# Mutating a minibinder against a ParB-like nuclease family protein

The target is a ParB-like nuclease family protein from Pseudomonadota.

Target sequence: MSSVELMAVDDLRPTEWIKKRRAARLAHTIESSGIWRCPICIEAESLFVMDGHHRLEVAKMLGLLRVPVLRLSYNDIPVISRKSGFNVTPDQLRERAAKGLLYPYKTTRHLFPAGLVACQVPITLLRQPADTIRQAA

Starting binder: SEEEKILLEDMKLIAKFLNSQFKLFSKNKASPSKFAKFLNEVKEEVKEEQKDKEFLKFLDDKVSKLIKKYKKKQQ

This is the structural model for those sequences.
């Protein structure tokens, strides 16, 4: 069972281009509420974004240091192409994220199982760095 | 063709996914209306960008069949 965790914005690797105007509208909504409700879905090992590319851009627009994420595995989550002629696989997504070679906007579709958790994280908390003193290994 | 191979593979992945969600909802004893709502939401997400008529017919048929099967299972 995946749980929401806070991760540094700069650790996340996007895989698709976004639309700036859509990100700006979303930023207004999140800033006005002060609450982040939809975690970004990322691949657990390589930390590339499966869903939430506009939310990642919003985090950057708002100057957030961390963002809520769900770390997920492709064993349970299919990915398919939204555009004719594109072959989209987890390995190709990983490779593109590593190379910074983003897919065009709306190229990939991930099918997430029912019951993924939401959150209610104040964005003021997301402006703070992680407290590593309590998590020392 | 390469395009046909990609389309067929995607259809396999979707079928596997929808079957897995049928099992999950059954295990959790979710209502037929909750299952139908979820499957229809998945269908609409996939249809936003997919235009292939065979793919769309497959998707419609599979979703409809699973919703009917789930409803019958609850009786």
């Amino acid at each position: 069972m995946s749980s929401v965790e806070l991760m540094a914005v700069d650790d996340l690797r996007p895989t698709e281009w976004i639309k700036k105007r859509r990100a700006a509208r979303l930023a207004h909504t999140i800033e006005s509420s002060g609450i982040w409700r939809c975690p970004i879905c990322i691949e657990a090992e390589s930390l590339f974004v499966m869903d939430g590319h506009h939310r990642l851009e919003v985090a950057k627009m708002l100057g957030l240091l961390r963002v809520p994420v769900l770390r997920l595995s492709y064993n349970d989550i299919p990915v398919i192409s939204r555009k004719s002629g594109f072959n989209v696989t987890p390995d190709q997504l990983r490779e593109r994220a590593a190379k910074g070679l983003l897919y065009p906007y709306k190229t990939t579709r991930h099918l997430f199982p029912a019951g993924l958790v939401a959150c209610q994280v104040p964005i003021t908390l997301l402006r703070q760095p992680a407290d590593t003193i309590r998590q020392a290994a | 063709s390469e395009e046909e191979k990609i389309l067929l593979e995607d259809m396999k992945l979707i079928a596997k996914f929808l079957n897995s969600q049928f099992k999950l909802f059954s295990k959790n004893k979710a209502s037929p209306s909750k299952f139908a709502k979820f499957l229809n939401e998945v269908k609409e997400e996939v249809k936003e960008e997919q235009k292939d008529k065979e793919f769309l017919k497959f998707l419609d048929d599979k979703v409809s069949k699973l919703i009917k099967k789930y409803k019958k299972k609850q009786q």

All structures and binding effects described here come from computation rather than experiment.

## Design 1

The starting binder, our first baseline, receives tyrosine in place of Phe17, a helix 1 residue nestled against the target's Pro78, Leu111, Phe112 and Pro113. Predicted affinity is lower. The new contacts are uncertain, but this nonpolar patch may offer the added hydroxyl no partner.

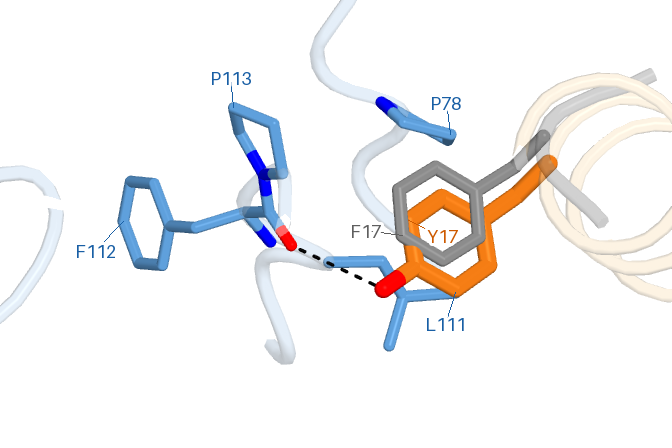
Tyrosine (orange) in place of Phe17 (gray), with target residues Pro78, Leu111, Phe112 and Pro113 (blue). Throughout, dashed lines are the polar contacts of just the one model drawn; a bond that most other predictions lack is treated as absent in the text.

## Design 2

Methionine goes in place of Gln21, which touches target Pro113 and hydrogen-bonds to the Ala114 backbone. Glutamine goes in place of the binder's loop residue Glu49, which forms salt bridges with target Arg82 and Lys106. The pair is predicted to be damaging. No reliable binding geometry emerges, though losing a hydrogen bond or a negative charge could be responsible.

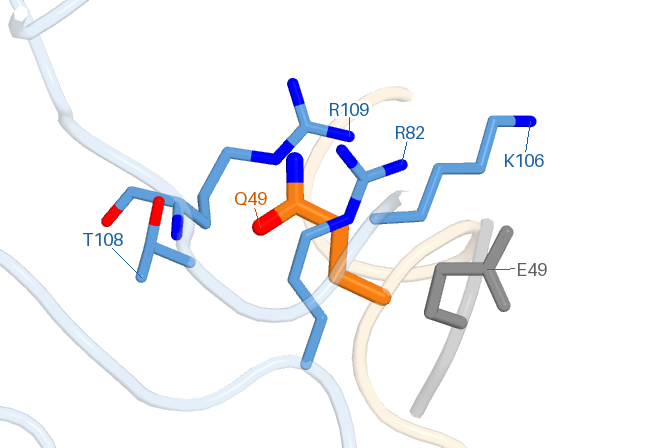
Glutamine in place of Glu49, overlaid on the baseline pose near target Arg82, Lys106 and Arg109.

## Design 3

Helix 1 takes valine in place of Phe17, at the nonpolar patch, and glutamine in place of Phe25, which rests on target Ala114. This design is inferior by the score, and its placement is unclear. Both mutations remove aromatic rings, probably reducing hydrophobic contact.

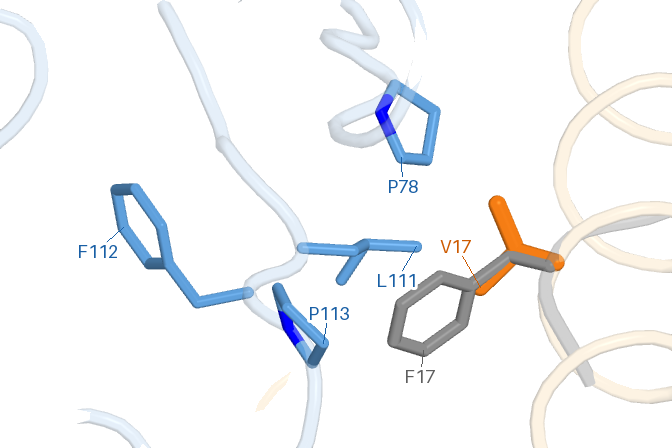
Valine in place of Phe17, overlaid on the baseline pose beside target Pro78, Leu111, Phe112 and Pro113.

## Design 4

Histidine in place of Ile6, which grazes target Phe86 and Asn87, accompanies tyrosine in place of Gln21, the partner of target Pro113 and Ala114. Predicted affinity falls. Without a dependable model of the complex, one can only suggest that a rigid ring struggles to reproduce glutamine's hydrogen bond.

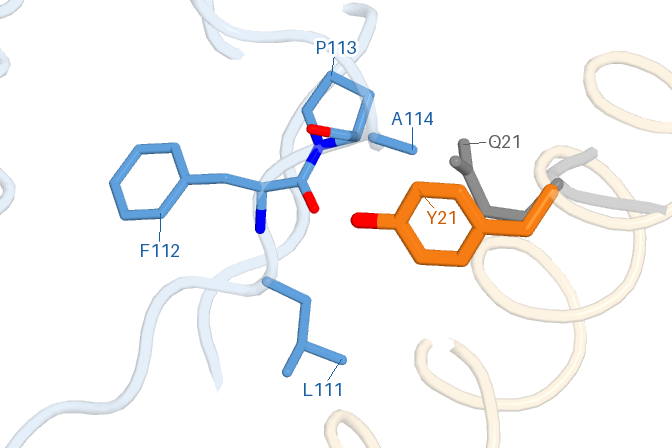
Tyrosine in place of Gln21, overlaid on the baseline pose beside target Leu111 through Ala114.

## Design 5

Here the binder has histidine in place of Gln21, beside target Ala114, and methionine in place of Glu48, a loop residue salt-bridged to target Arg109. The combination scores as inferior, with unresolved contacts. Methionine cannot form a salt bridge, but either mutation could be at fault.

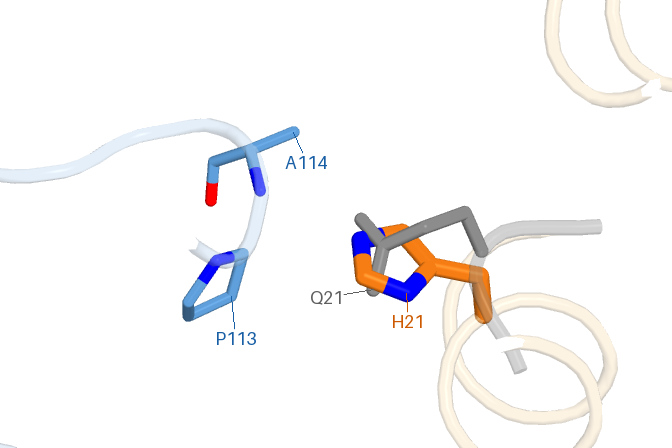
Histidine in place of Gln21, with target Pro113 and Ala114.

## Design 6

Isoleucine goes in place of Phe17 at the nonpolar patch, and tryptophan in place of Val46, a helix 2 residue that skims target Ile80 and Leu111. Together they are predicted to be damaging. The fit is uncertain: isoleucine may cover too little surface, or tryptophan may crowd its neighbors.

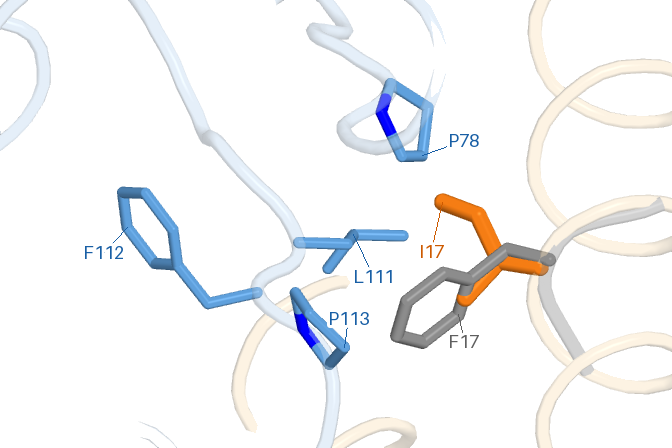
Isoleucine in place of Phe17, overlaid on the baseline pose beside target Pro78, Leu111, Phe112 and Pro113.

## Design 7

Helix 1 receives alanine in place of Leu13, which lightly brushes target Pro78, Val79 and Ile80. Predicted affinity is lower, and the binder cannot be placed reliably. Even at this marginal contact, side-chain length may matter.

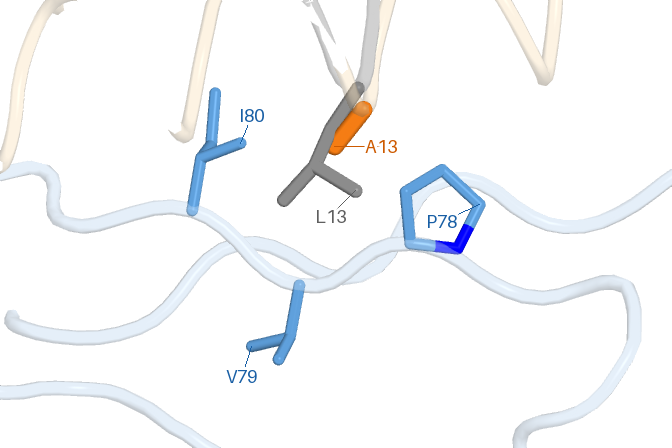
Alanine in place of Leu13, with target Pro78, Val79 and Ile80.

## Design 8

Helix 2 takes methionine in place of Phe38, which lies against target Pro113 and Ala114. By the score, the result is inferior. Its contacts are unclear, but a flexible chain plausibly matches proline less well than a flat ring does.

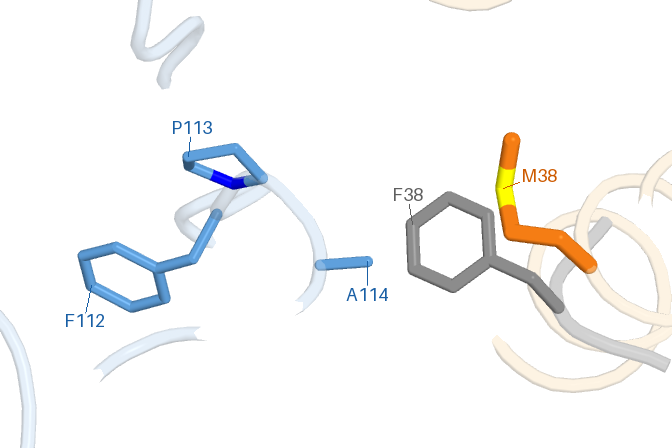
Methionine in place of Phe38, with target Phe112, Pro113 and Ala114.

## Design 9

This design puts histidine in place of Phe17, amid target Pro78, Leu111, Phe112 and Pro113. The mutation is predicted to be damaging and yields no trustworthy arrangement. As with tyrosine, a more polar ring seems poorly suited here.

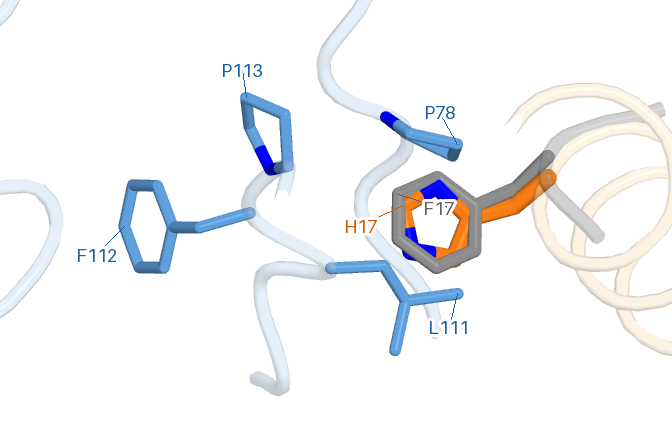
Histidine in place of Phe17, with target Pro78, Leu111, Phe112 and Pro113.

## Design 10

Helix 2 carries threonine in place of Phe38, next to target Pro113 and Ala114, and valine in place of Glu45, which holds target Arg109 through a salt bridge and a backbone hydrogen bond. Predicted affinity drops. The geometry is unresolved, and the missing ring and missing charge are both plausible causes.

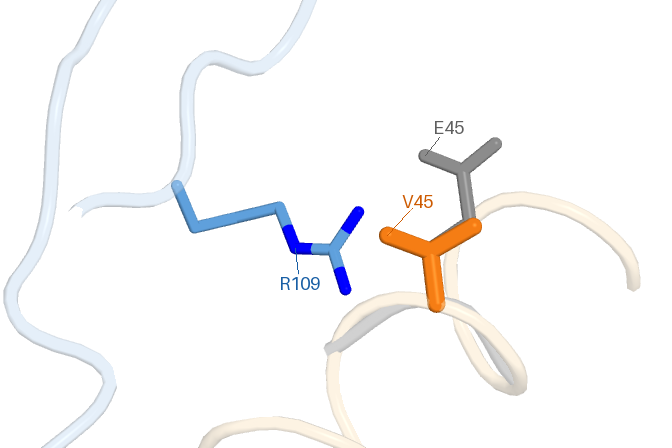
Valine in place of Glu45, overlaid on the baseline pose beside target Arg109.

## Design 11

Early in helix 1, asparagine goes in place of Glu3, which hydrogen-bonds to target Ser84, and phenylalanine in place of Ile6, on the fringe of target Phe86 and Asn87. The score marks this design as inferior. Its contacts are indeterminate; asparagine may be too short, or phenylalanine too bulky.

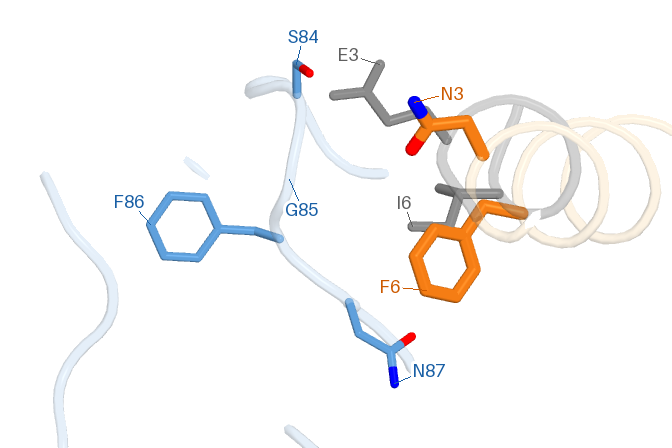
Phenylalanine in place of Ile6 and asparagine in place of Glu3, with target Ser84 through Asn87.

## Design 12

The baseline, still the starting binder, receives aspartate in place of Glu48, the loop residue paired with target Arg109. The mutation is predicted to be advantageous, and this design becomes the baseline. Asp48 keeps that salt bridge and adds others to target Arg82 and Lys106. The shorter side chain probably positions the same negative charge better within this basic cluster.

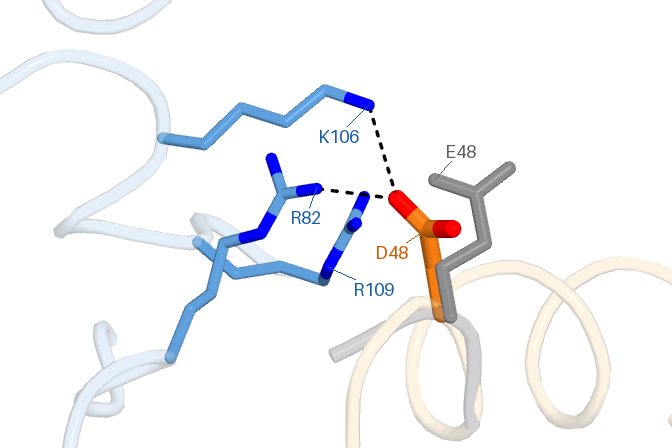
Aspartate in place of Glu48, with target Arg82, Lys106 and Arg109.

## Design 13

Lysine in place of Glu3, the hydrogen-bond partner of target Ser84, comes with valine in place of Phe38, which covers target Pro113 and Ala114. Predicted affinity is much lower, and no convincing complex emerges. Losing the ring may hurt, as in design 8, but the charge reversal could contribute.

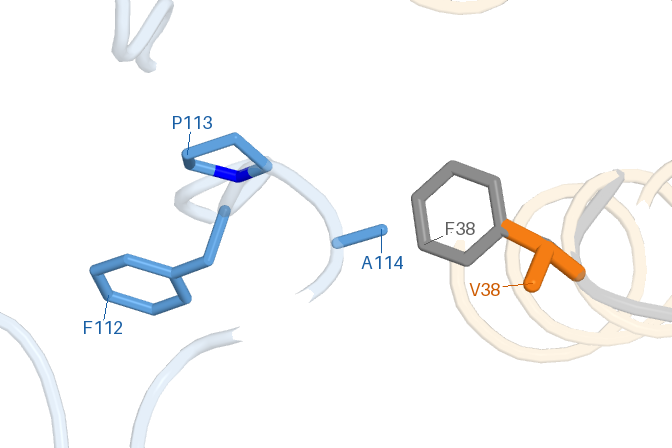
Valine in place of Phe38, overlaid on the baseline pose beside target Phe112, Pro113 and Ala114.

## Design 14

Isoleucine goes in place of Val46, which in this baseline sits against target Ile80 and Leu111. Alanine goes in place of Glu54, a helix 3 residue with no lasting target contact. The design is superior by the score, and both mutations are kept.

Ile46 touches target Leu111, Ala54 stays out of contact, and the binder's Glu45 loses its packing against target Arg109. These contacts do not explain the gain.

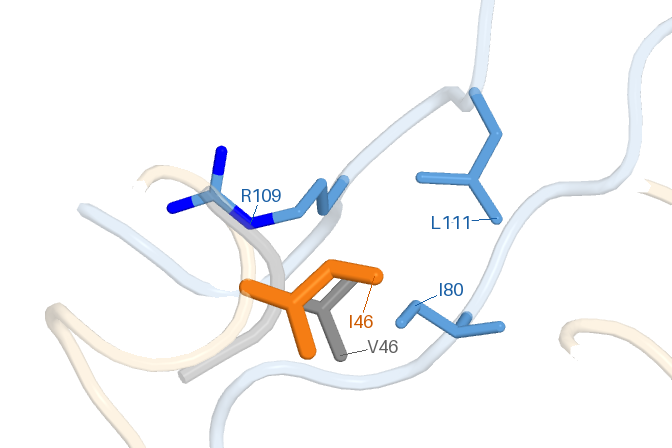
Isoleucine in place of Val46, with target Ile80, Arg109 and Leu111.

## Design 15

Helix 1 takes asparagine in place of Glu9, which has no consistent target partner, and lysine in place of Leu13, now resting on target Pro78 and Ile80. Predicted affinity is higher, so both join the baseline.

Lys13 preserves that packing and adds a hydrogen bond to the backbone of target Val79, while Asn9 remains unengaged. Lysine's long hydrocarbon stem and polar tip may suit this strand, although neither mutation is tested alone.

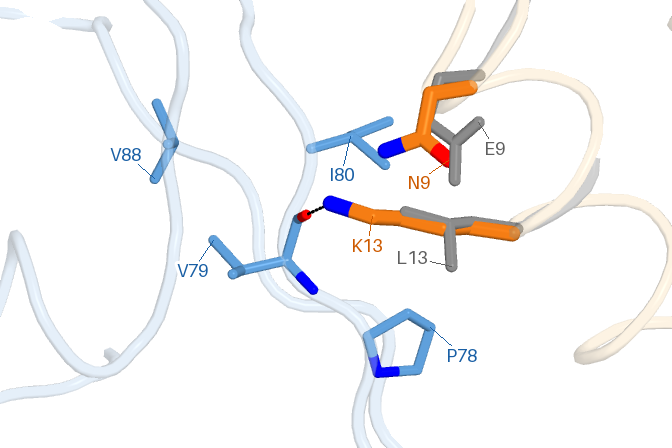
Lysine in place of Leu13 and asparagine in place of Glu9, with target Pro78, Val79, Ile80 and Val88.

## Design 16

The binder's loop receives arginine in place of Gln50 and glutamate in place of Asp52. Neither original residue contacts the target consistently. The pair is predicted to be severely damaging. With no credible placement, the cause is unclear, though the nearby acidic residues might be disturbed.

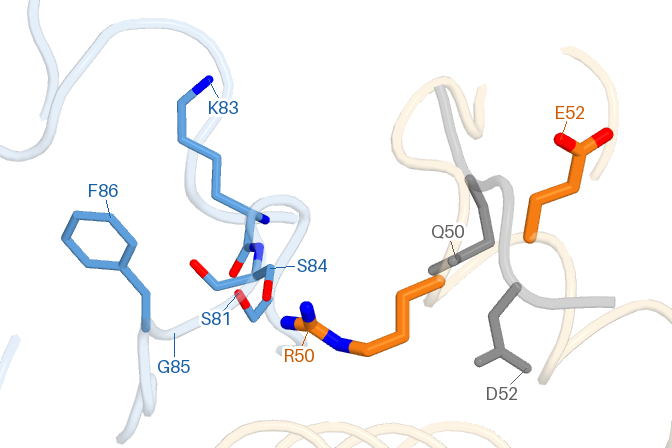
Arginine in place of Gln50 and glutamate in place of Asp52, overlaid on the baseline pose near target Ser81 and Lys83 through Phe86.

## Design 17

Glutamate in place of Gln21, which meets target Pro113 and Ala114, accompanies arginine in place of the unengaged Gln50. The result is far inferior by the score.

Glu21 retains glutamine's contacts, while Arg50 lies against target Arg82 and Lys83 and hydrogen-bonds to the Ser81 backbone. Binder residues Ile6, Ile14 and Glu45 gain contacts with target Gly85, Leu111 and Arg109, respectively. However, the binder's Asp10 loses its hydrogen bond to target Ser81, and its Lys13 and Ile14 leave target Pro78 and Ile80. Arg50, shared with design 16, may be unfavorable beside positive target residues, but it is never isolated.

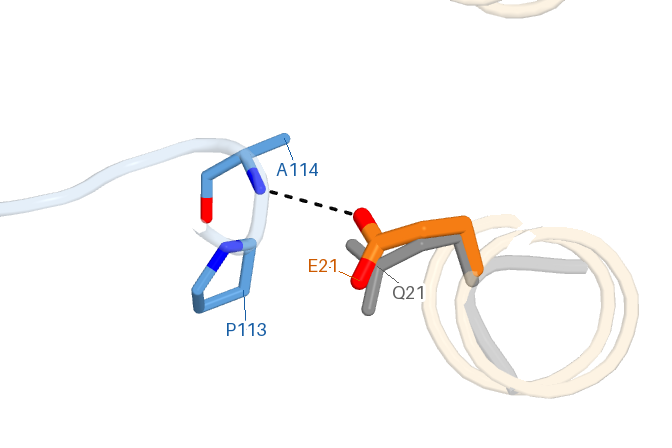
Glutamate in place of Gln21, with target Pro113 and Ala114.

## What the predictions favor

Design 15 is the best overall, with much higher predicted affinity than the start. It carries Asn9, Lys13, Ile46, Asp48 and Ala54.

Final binder: SEEEKILLNDMKKIAKFLNSQFKLFSKNKASPSKFAKFLNEVKEEIKDEQKDKAFLKFLDDKVSKLIKKYKKKQQ

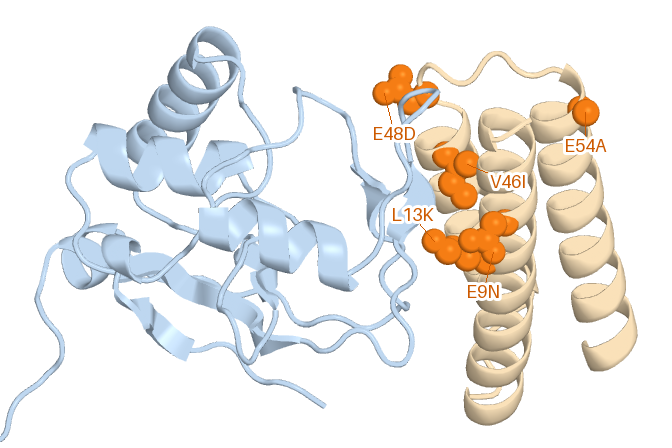
The final complex, with the target pale blue, the binder pale orange and the mutated side chains as orange spheres.

The predictions favor phenylalanine at binder positions 17 and 38, against the nonpolar surface around target Pro113. The binder's Phe25 and Gln21 extend this contact to target Ala114, through packing and a backbone hydrogen bond respectively.

Around target Ile80, they favor aliphatic side chains at binder positions 14 and 46. Residues that both pack and hydrogen-bond to the target's backbone also appear to suit this strand, as Asp10 and Lys13 do.

Facing target Arg82, Lys106 and Arg109, they favor acidic residues at binder positions 45, 48 and 49, with the clearest evidence for aspartate at 48.

They argue against smaller or more polar replacements for Phe17 and Phe38, and against trimming position 13 to alanine. More tentatively, because the evidence comes from paired mutations, they discourage replacing Gln21, neutralizing the acidic cluster or placing arginine beside it at position 50.